Designing a small binder for a DUF4402 protein

The site on this target, a DUF4402 domain-containing protein from Sphingomonadales, poses a twofold chemical problem. Its strands offer backbone groups that need hydrogen-bond partners, and between them lie greasy side chains that need cover from water.

The target sequence: MNRTVLTIVAAAAAALPAGPLRAAPAQSVSGVDTAILKPLTLLKKKNLDFGVIFRSATAGTVTIDPATGTVTTTGGLLRGPQPTSAAEFIGAGTRRAPVILRVPKNPITLTRVGGTQTMTVSNFTLSTPQTIHVNPFEVFDFKVGGRLNVGANQAEGVYEGTFTVTATYQ

The 84-residue starting binder: MTETVTVTIKIRVLMQPEPDENGDINVGGEFEDDGDRYTLTRNAATGTYTLHQWRPVEDDPDEIELVEYIYDKDGNMVTETILS

Computed backbone of the complex, before any changes:
């Protein structure tokens, strides 16, 4: 009864013995698991976009839930009709392999284009657990949401910033 | 092996205007964003908001349509209607 693990064990094998000919278990040797993980790829499908808001005399927040895309505001802020989006990603790798996803733990500063005023995004969230498995079709996907912190009477304008997302085989 | 992707975050902030001389709250007045004209009005009795947007019809750029959005007092969009 052979394991289909073709060990290719050196042969020892193979041939061996006899008695039982079975390869002296030479055995299992470093390198027995010669499988090599496929290169991990990660592509951004969408940026994290909070759309348009009307400011308030009171500080408030805008939160995007990455699982549902639901946007929630506090503090008297109104959302404009322009579209919003959680950040969205698709990746590829070895099927079933565990992958660790990371988003920022600290707030990210957004700066007003053409100015010096700021606001922050914090509480970055994943639509999945932090560790996920590449599916049987060698792909995975996930989304990232966050909380935008808007000051009272925030200066009018476009605010921008960047953050990184990483994926790592475990 | 690790893969890293840089992601952009963006938001546009517009201001709310002050109430008019009769105490009626017109929180938006007229403004433009990305070429569209908007007005925003707040109902002082209910706290609800109405946003009107004049935008080109998608397949006829010489034609303008009026879209009305109604928000509840908490800022959630409740309805969207093309009034034409």
């Amino acid at each position: 009864m052979n394991r289909t693990v073709l060990t290719i064990v050196a042969a020892a094998a193979a041939a061996l013995p006899a008695g039982p000919l079975r390869a002296a278990p030479a055995q299992s040797v470093s390198g027995v698991d010669t499988a090599i993980l496929k290169p991990l790829t990660l592509l951004k499908k969408k940026n994290l976009d909070f759309g348009v808001i009307f400011r308030s005399a009171t500080a408030g927040t805008v939160t995007i839930d990455p699982a549902t895309g639901t946007v929630t505001t506090t503090g008297g802020l109104l959302r404009g009709p322009q579209p919003t989006s959680a950040a969205e990603f698709i990746g590829a790798g070895t099927r079933r392999a565990p992958v660790i996803l990371r988003v920022p733990k600290n707030p990210i500063t957004l700066t007003r284009v053409g100015g010096t005023q700021t606001m922050t995004v914090s509480n970055f969230t994943l639509s999945t657990p932090q560790t996920i498995h590449v599916n049987p079709f060698e792909v995975f996907d996930f989304k990232v949401g966050g909380r935008l912190n808007v000051g009272a009477n925030q200066a009018e304008g476009v605010y921008e910033g960047t953050f990184t997302v990483t994926a790592t085989y475990q | 092996m690790t893969e890293t992707v840089t992601v952009t975050i963006k938001i546009r902030v517009l201001m709310q205007p002050e109430p008019d001389e009769n105490g009626d709250i017109n929180v938006g007045g007229e403004f433009e964003d990305d070429g569209d004209r908007y007005t925003l009005t707040r109902n002082a009795a209910t706290g609800t908001y109405t946003l009107h947007q004049w935008r080109p019809v998608e397949d006829d750029p010489d034609e303008i349509e009026l879209v009305e959005y109604i928000y509840d007092k908490d800022g959630n969009m409740v309805t969207e209607t093309i009034l034409s």

The binder's first strand runs between target strands, while its later strands and loops meet the target around F54 and P81. All structures and changes in binding here come from computation, not experiment. Mutations are always in the binder, and each mutant is built from and compared with the best design so far.

1. Problem: What do V13F and Y49K do together? Solution: The modelled interaction gets weaker, and both are dropped. V13 originally nestles against target I53 and Y159, and Y49 touches target L78. The mutant cannot be placed reliably, so its contacts are unknown, though crowding by the ring or a charge beside leucine could be responsible.

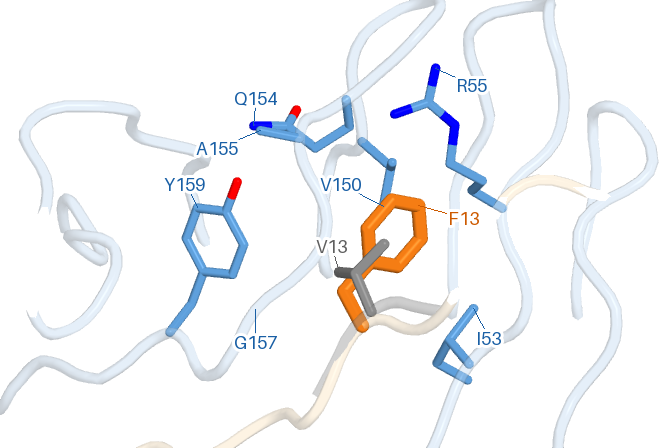
V13F near target I53, Q154 and Y159, with the old side chain gray, the new one orange and target residues blue. The close-ups each come from a single predicted structure, whose polar contacts are dashed; only those that persist from model to model count as bonds in the text.

2. Problem: How do G28S, in the second strand, and V57T, in a loop, fare? Solution: The pair is far superior by the score, and both carry forward. Neither position holds a consistent target contact before or after. Elsewhere, binder F31 gains target P81 and Q82, and binder T2 gains target T166. The effect may be indirect, and neither mutation can be credited alone.

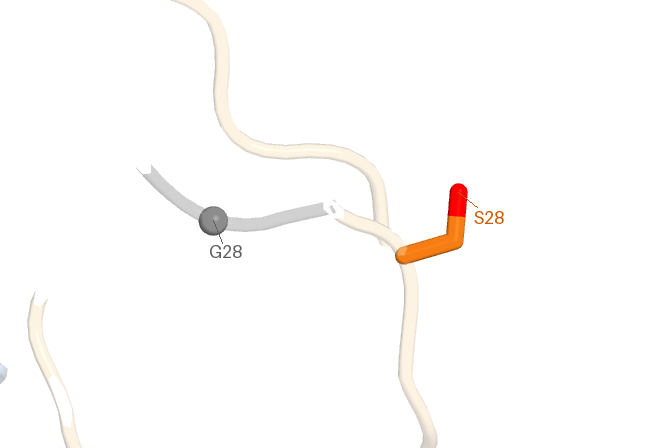
G28S with the two binders superimposed and no target residue near enough to draw.

3. Problem: What follows from F31P in a binder loop? Solution: It is predicted to destabilize the complex greatly and is discarded. The phenylalanine lies against target F54, P81 and Q82, whereas proline only grazes Q82. Binder L51 also loses target F54. The broad aromatic ring probably covers a surface that proline cannot reach.

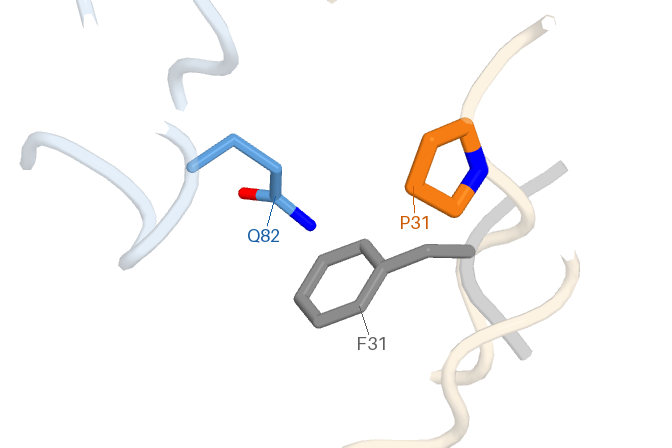
F31P beside target Q82, with the two binders superimposed.

4. Problem: What about E3D with I11L, both in the first strand? Solution: The mutant is inferior by the score and is set aside. D3 trades contact with target L40 for contact and a backbone hydrogen bond at target L42. L11 keeps the greasy pocket of target F50, I53, M119, L148 and Y159 but loses V52. Leucine's different branching may fit less well, though either mutation could be the cause.

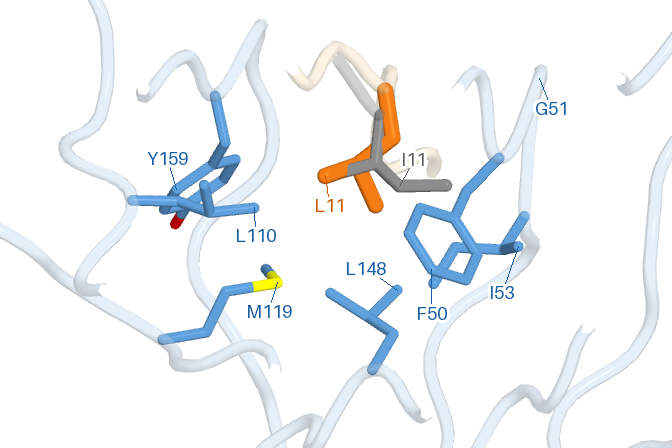
I11L among target F50, I53, M119, L148 and Y159.

5. Problem: How does the first strand respond to T8I and R12L? Solution: The modelled interaction gets much weaker, so neither stays. I8 still meets target N47, and L12 keeps target V52 and V158 while adding G157. Both retain their backbone hydrogen bonds, although binder I9 loses target I108. These small shifts hardly explain so large a loss.

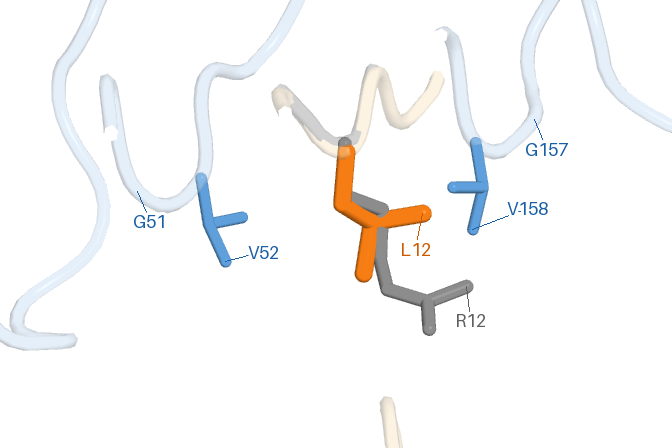
R12L with target G51, V52, G157 and V158.

6. Problem: What happens with the loop mutation D33Y? Solution: It is far inferior by the score and is not kept. Aspartate only brushes target V52, while tyrosine rests against both V52 and Q82. However, binder F31 loses target P81 and Q82, suggesting that the new ring displaces a useful neighbor.

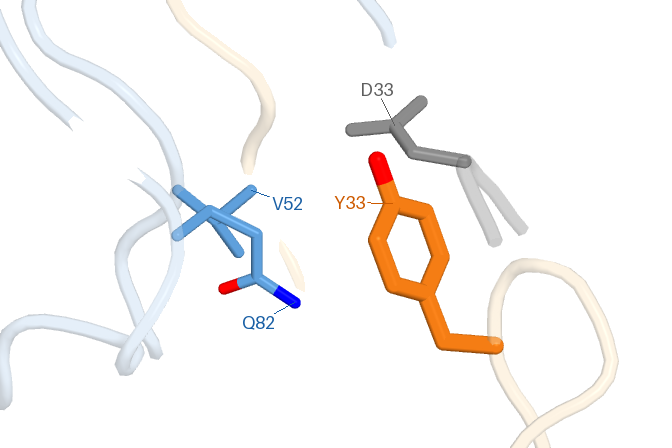
D33Y near target V52 and Q82, with the two binders superimposed.

7. Problem: Do L66V and T79S, in the fifth and sixth strands, matter? Solution: Together they are predicted to destabilize the complex, and both are dropped. Neither position has a lasting target contact in either form. Binder T6 loses its hydrogen bond to target K44, and binder Q53 loses target P81. The smaller side chains may subtly reshape the binder.

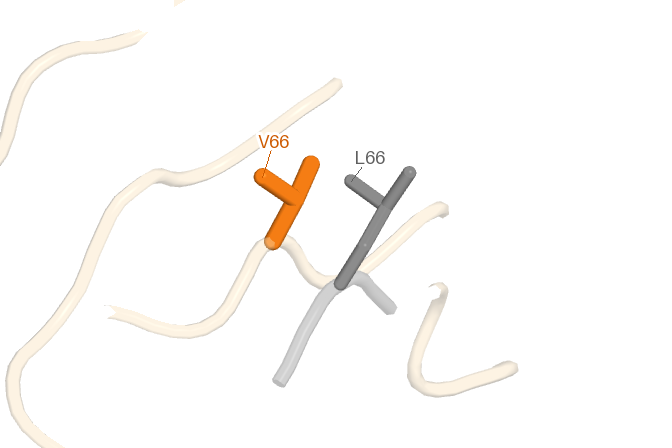
L66V, with no target residue close enough to show.

8. Problem: What does Q16L do, just past the first strand? Solution: The modelled interaction gets much stronger, and this mutant becomes the best design so far. Glutamine touches target F54 and hydrogen-bonds to the backbones of target R55 and G76. Leucine gives these up and leans on R55, which binder M15 releases. Perhaps arginine's hydrocarbon stretch suits a nonpolar partner, and leucine avoids the cost of stripping water from an amide.

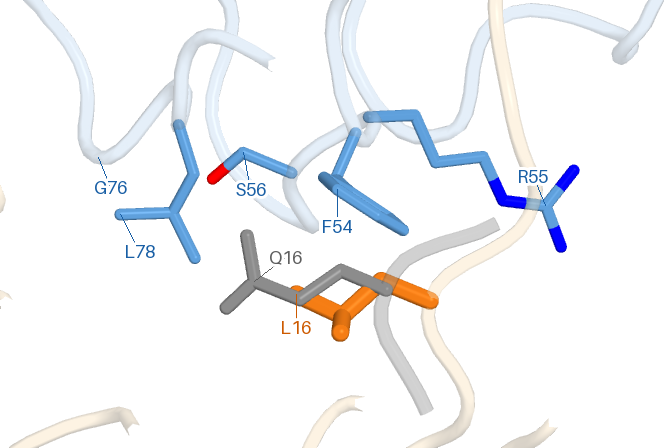
Q16L near target F54, R55, G76 and L78.

9. Problem: What is the effect of E3Q in the first strand? Solution: The score is essentially unchanged, and E3 stays. Glutamine loses target L42 but keeps L40, T41 and the backbone pairing with A167. The negative charge therefore seems dispensable here.

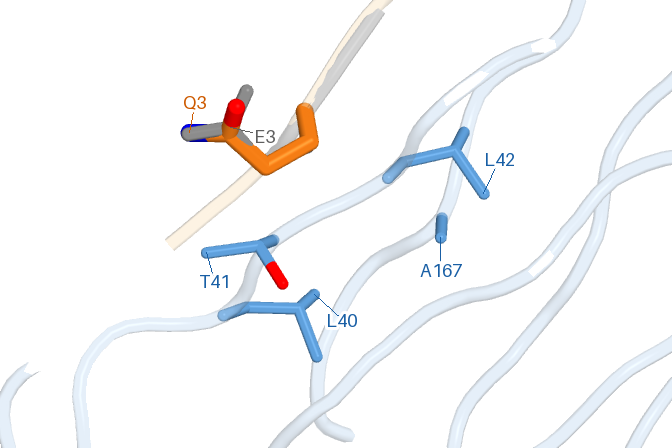
E3Q alongside target L40, T41, L42 and A167.

10. Problem: How do V7L and V13T work out in the same strand? Solution: They are predicted to destabilize the complex and are left behind. L7 keeps target K44, F89 and F163 but loses N47. T13 keeps target I53 and Y159 and adds hydrogen bonds to the backbones of A155 and G157, but loses R55, Q154 and E156. The new bonds may not repay the lost contacts, although the mutations are not separated.

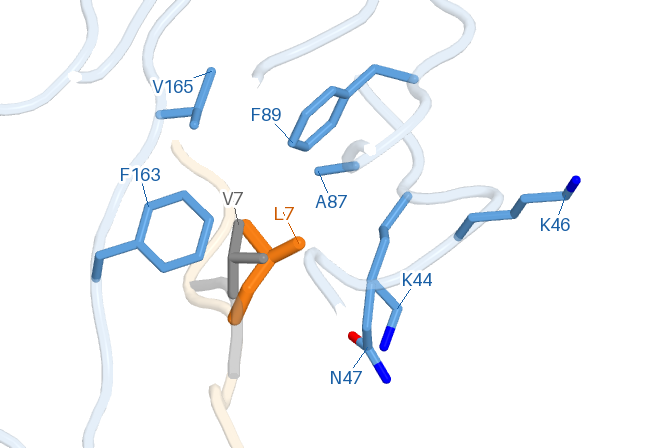
V7L among target K44, N47, F89 and F163.

11. Problem: What comes of K10R with L51H? Solution: The modelled interaction weakens sharply, and both are rejected. R10 preserves lysine's backbone pairing and its contact with target V158. In the fourth strand, H51 keeps target P81 but loses F54, which binder F31 and Y38 also lose. A polar ring may disrupt this greasy cluster, but a role for R10 cannot be excluded.

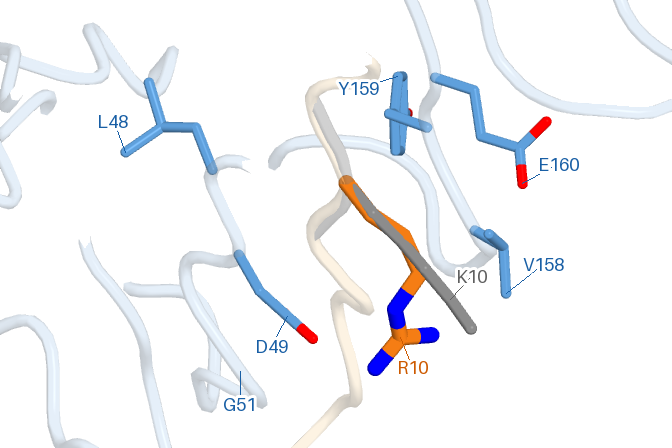
K10R near target L48, D49, V158 and E160.

12. Problem: How does L40V fare in the binder's third strand? Solution: It is inferior by the score, so leucine remains. Both side chains touch target F54. Binder M77 loses target P81, while binder L16 gains target F54 and L78. The shorter valine may fill the space less snugly, though the contacts give no clear answer.

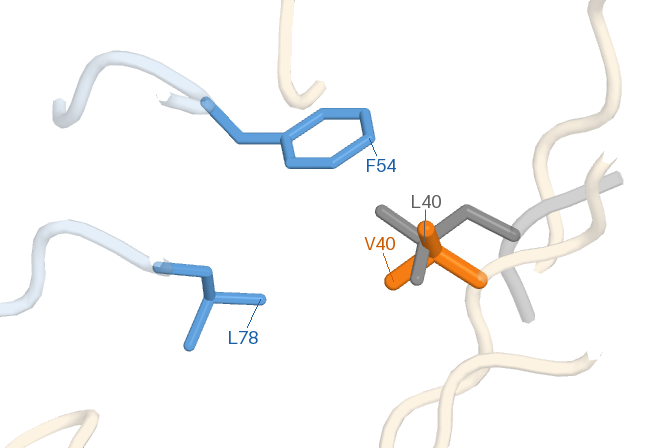
Binder mutation L40V beside target F54 and L78.

13. Problem: What does L14F do at the end of the first strand? Solution: It is predicted to destabilize the complex and goes no further. The ring keeps leucine's contacts with target V52 and F54, and the backbone still pairs with I53 and R55. Binder V13 loses target Q154, so the extra bulk may nudge the strand without finding new partners of its own.

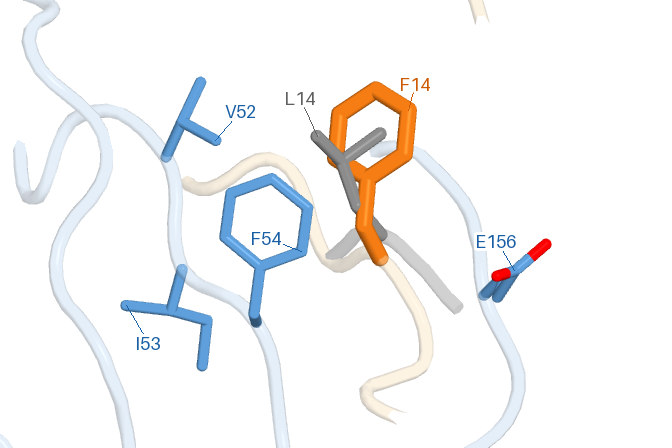
L14F with target V52, I53 and F54.

14. Problem: What about V5L, earlier in that strand? Solution: The modelled interaction is about as strong as before, and V5 is retained. Leucine adds target L43 and F89 to valine's L42 and K44. Meanwhile, binder T6 loses its hydrogen bond to target K44, and binder V7 loses target N47. The gains and losses may cancel.

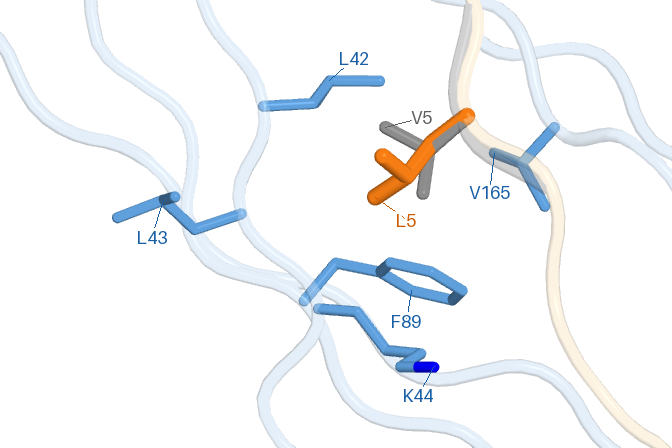
V5L among target L42, L43, K44 and F89.

15. Problem: What results from T6V with Y49E? Solution: The mutant is far inferior by the score, and neither mutation is adopted. V6 keeps threonine's contacts with target K44 and T162. In the fourth strand, E49 scarcely reaches target L78, and binder F31, Y38 and L40 all lose target F54. As with Y49K, a charge may suit this nonpolar patch poorly, but neither substitution is tested alone.

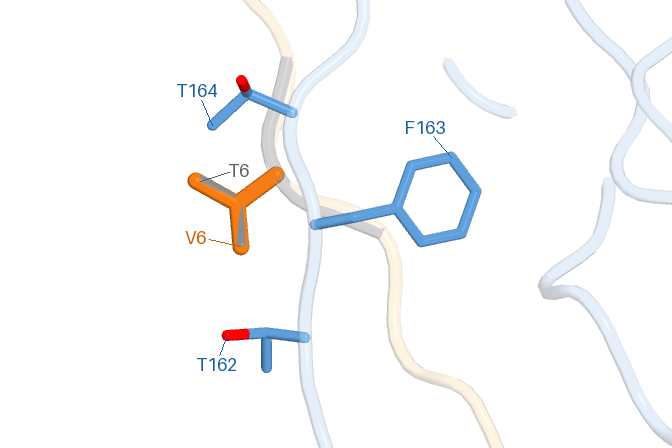
T6V next to target T162, F163 and T164.

16. Problem: How do E3Y and R12H act together in the first strand? Solution: The modelled interaction gets weaker, and both are dropped. Y3 keeps target L40, T41 and L42, and H12 adds target V52 and G157 to V158. Binder V13 loses target R55, but the contacts offer no clear explanation. Both mutants that replace R12 fare worse, although each carries a second mutation.

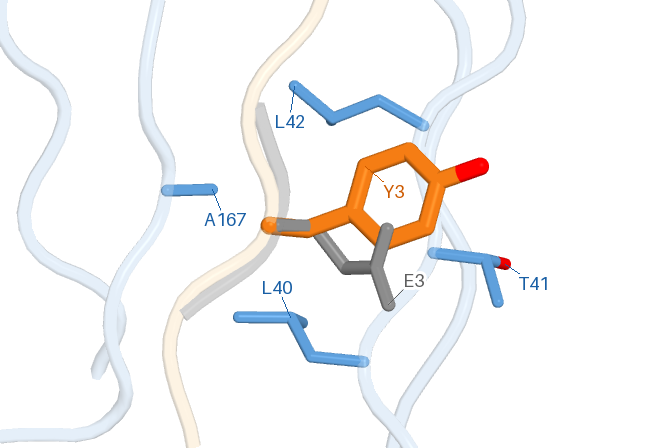
E3Y alongside target L40, T41, L42 and A167.

The best design overall is mutant 8, which carries Q16L, G28S and V57T. It is far superior to the start by the score, and its interface is predicted with confidence.

The final sequence: MTETVTVTIKIRVLMLPEPDENGDINVSGEFEDDGDRYTLTRNAATGTYTLHQWRPTEDDPDEIELVEYIYDKDGNMVTETILS

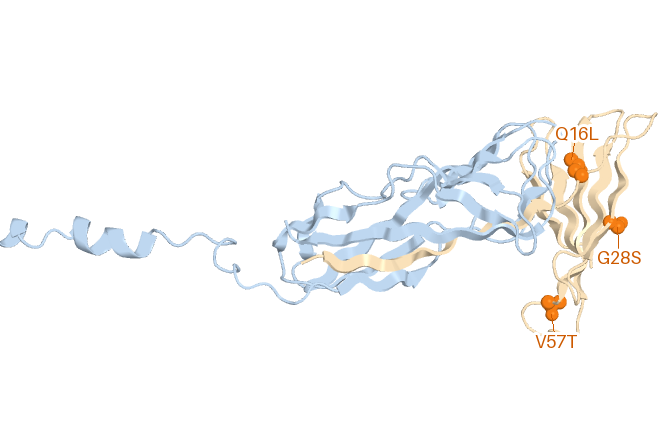
The final complex, with the target pale blue, the binder pale orange and the side chains that differ from the start as orange spheres.

The predictions favor a binder whose first strand pairs with the target backbone on both sides and presents branched, nonpolar side chains. Binder V7 meets target F89 and F163, I9 and I11 fill the pocket around target F50, and V13 sits by target I53 and Y159. Position 5 accepts valine or leucine, and position 3 glutamate or glutamine. Leucine is favored over phenylalanine at 14 and over glutamine at 16, beside target R55.

A second patch, at target F54, L78 and P81, favors cover from aromatic F31 and Y49 and aliphatic L40 and L51 on the binder. S28 and T57 are favored as a pair, despite lacking consistent target contacts. The predictions argue against proline at 31, tyrosine at 33 and valine at 40. More tentatively, because the evidence comes from paired mutations, they discourage a charge at 49, histidine at 51, and replacing V13 or R12.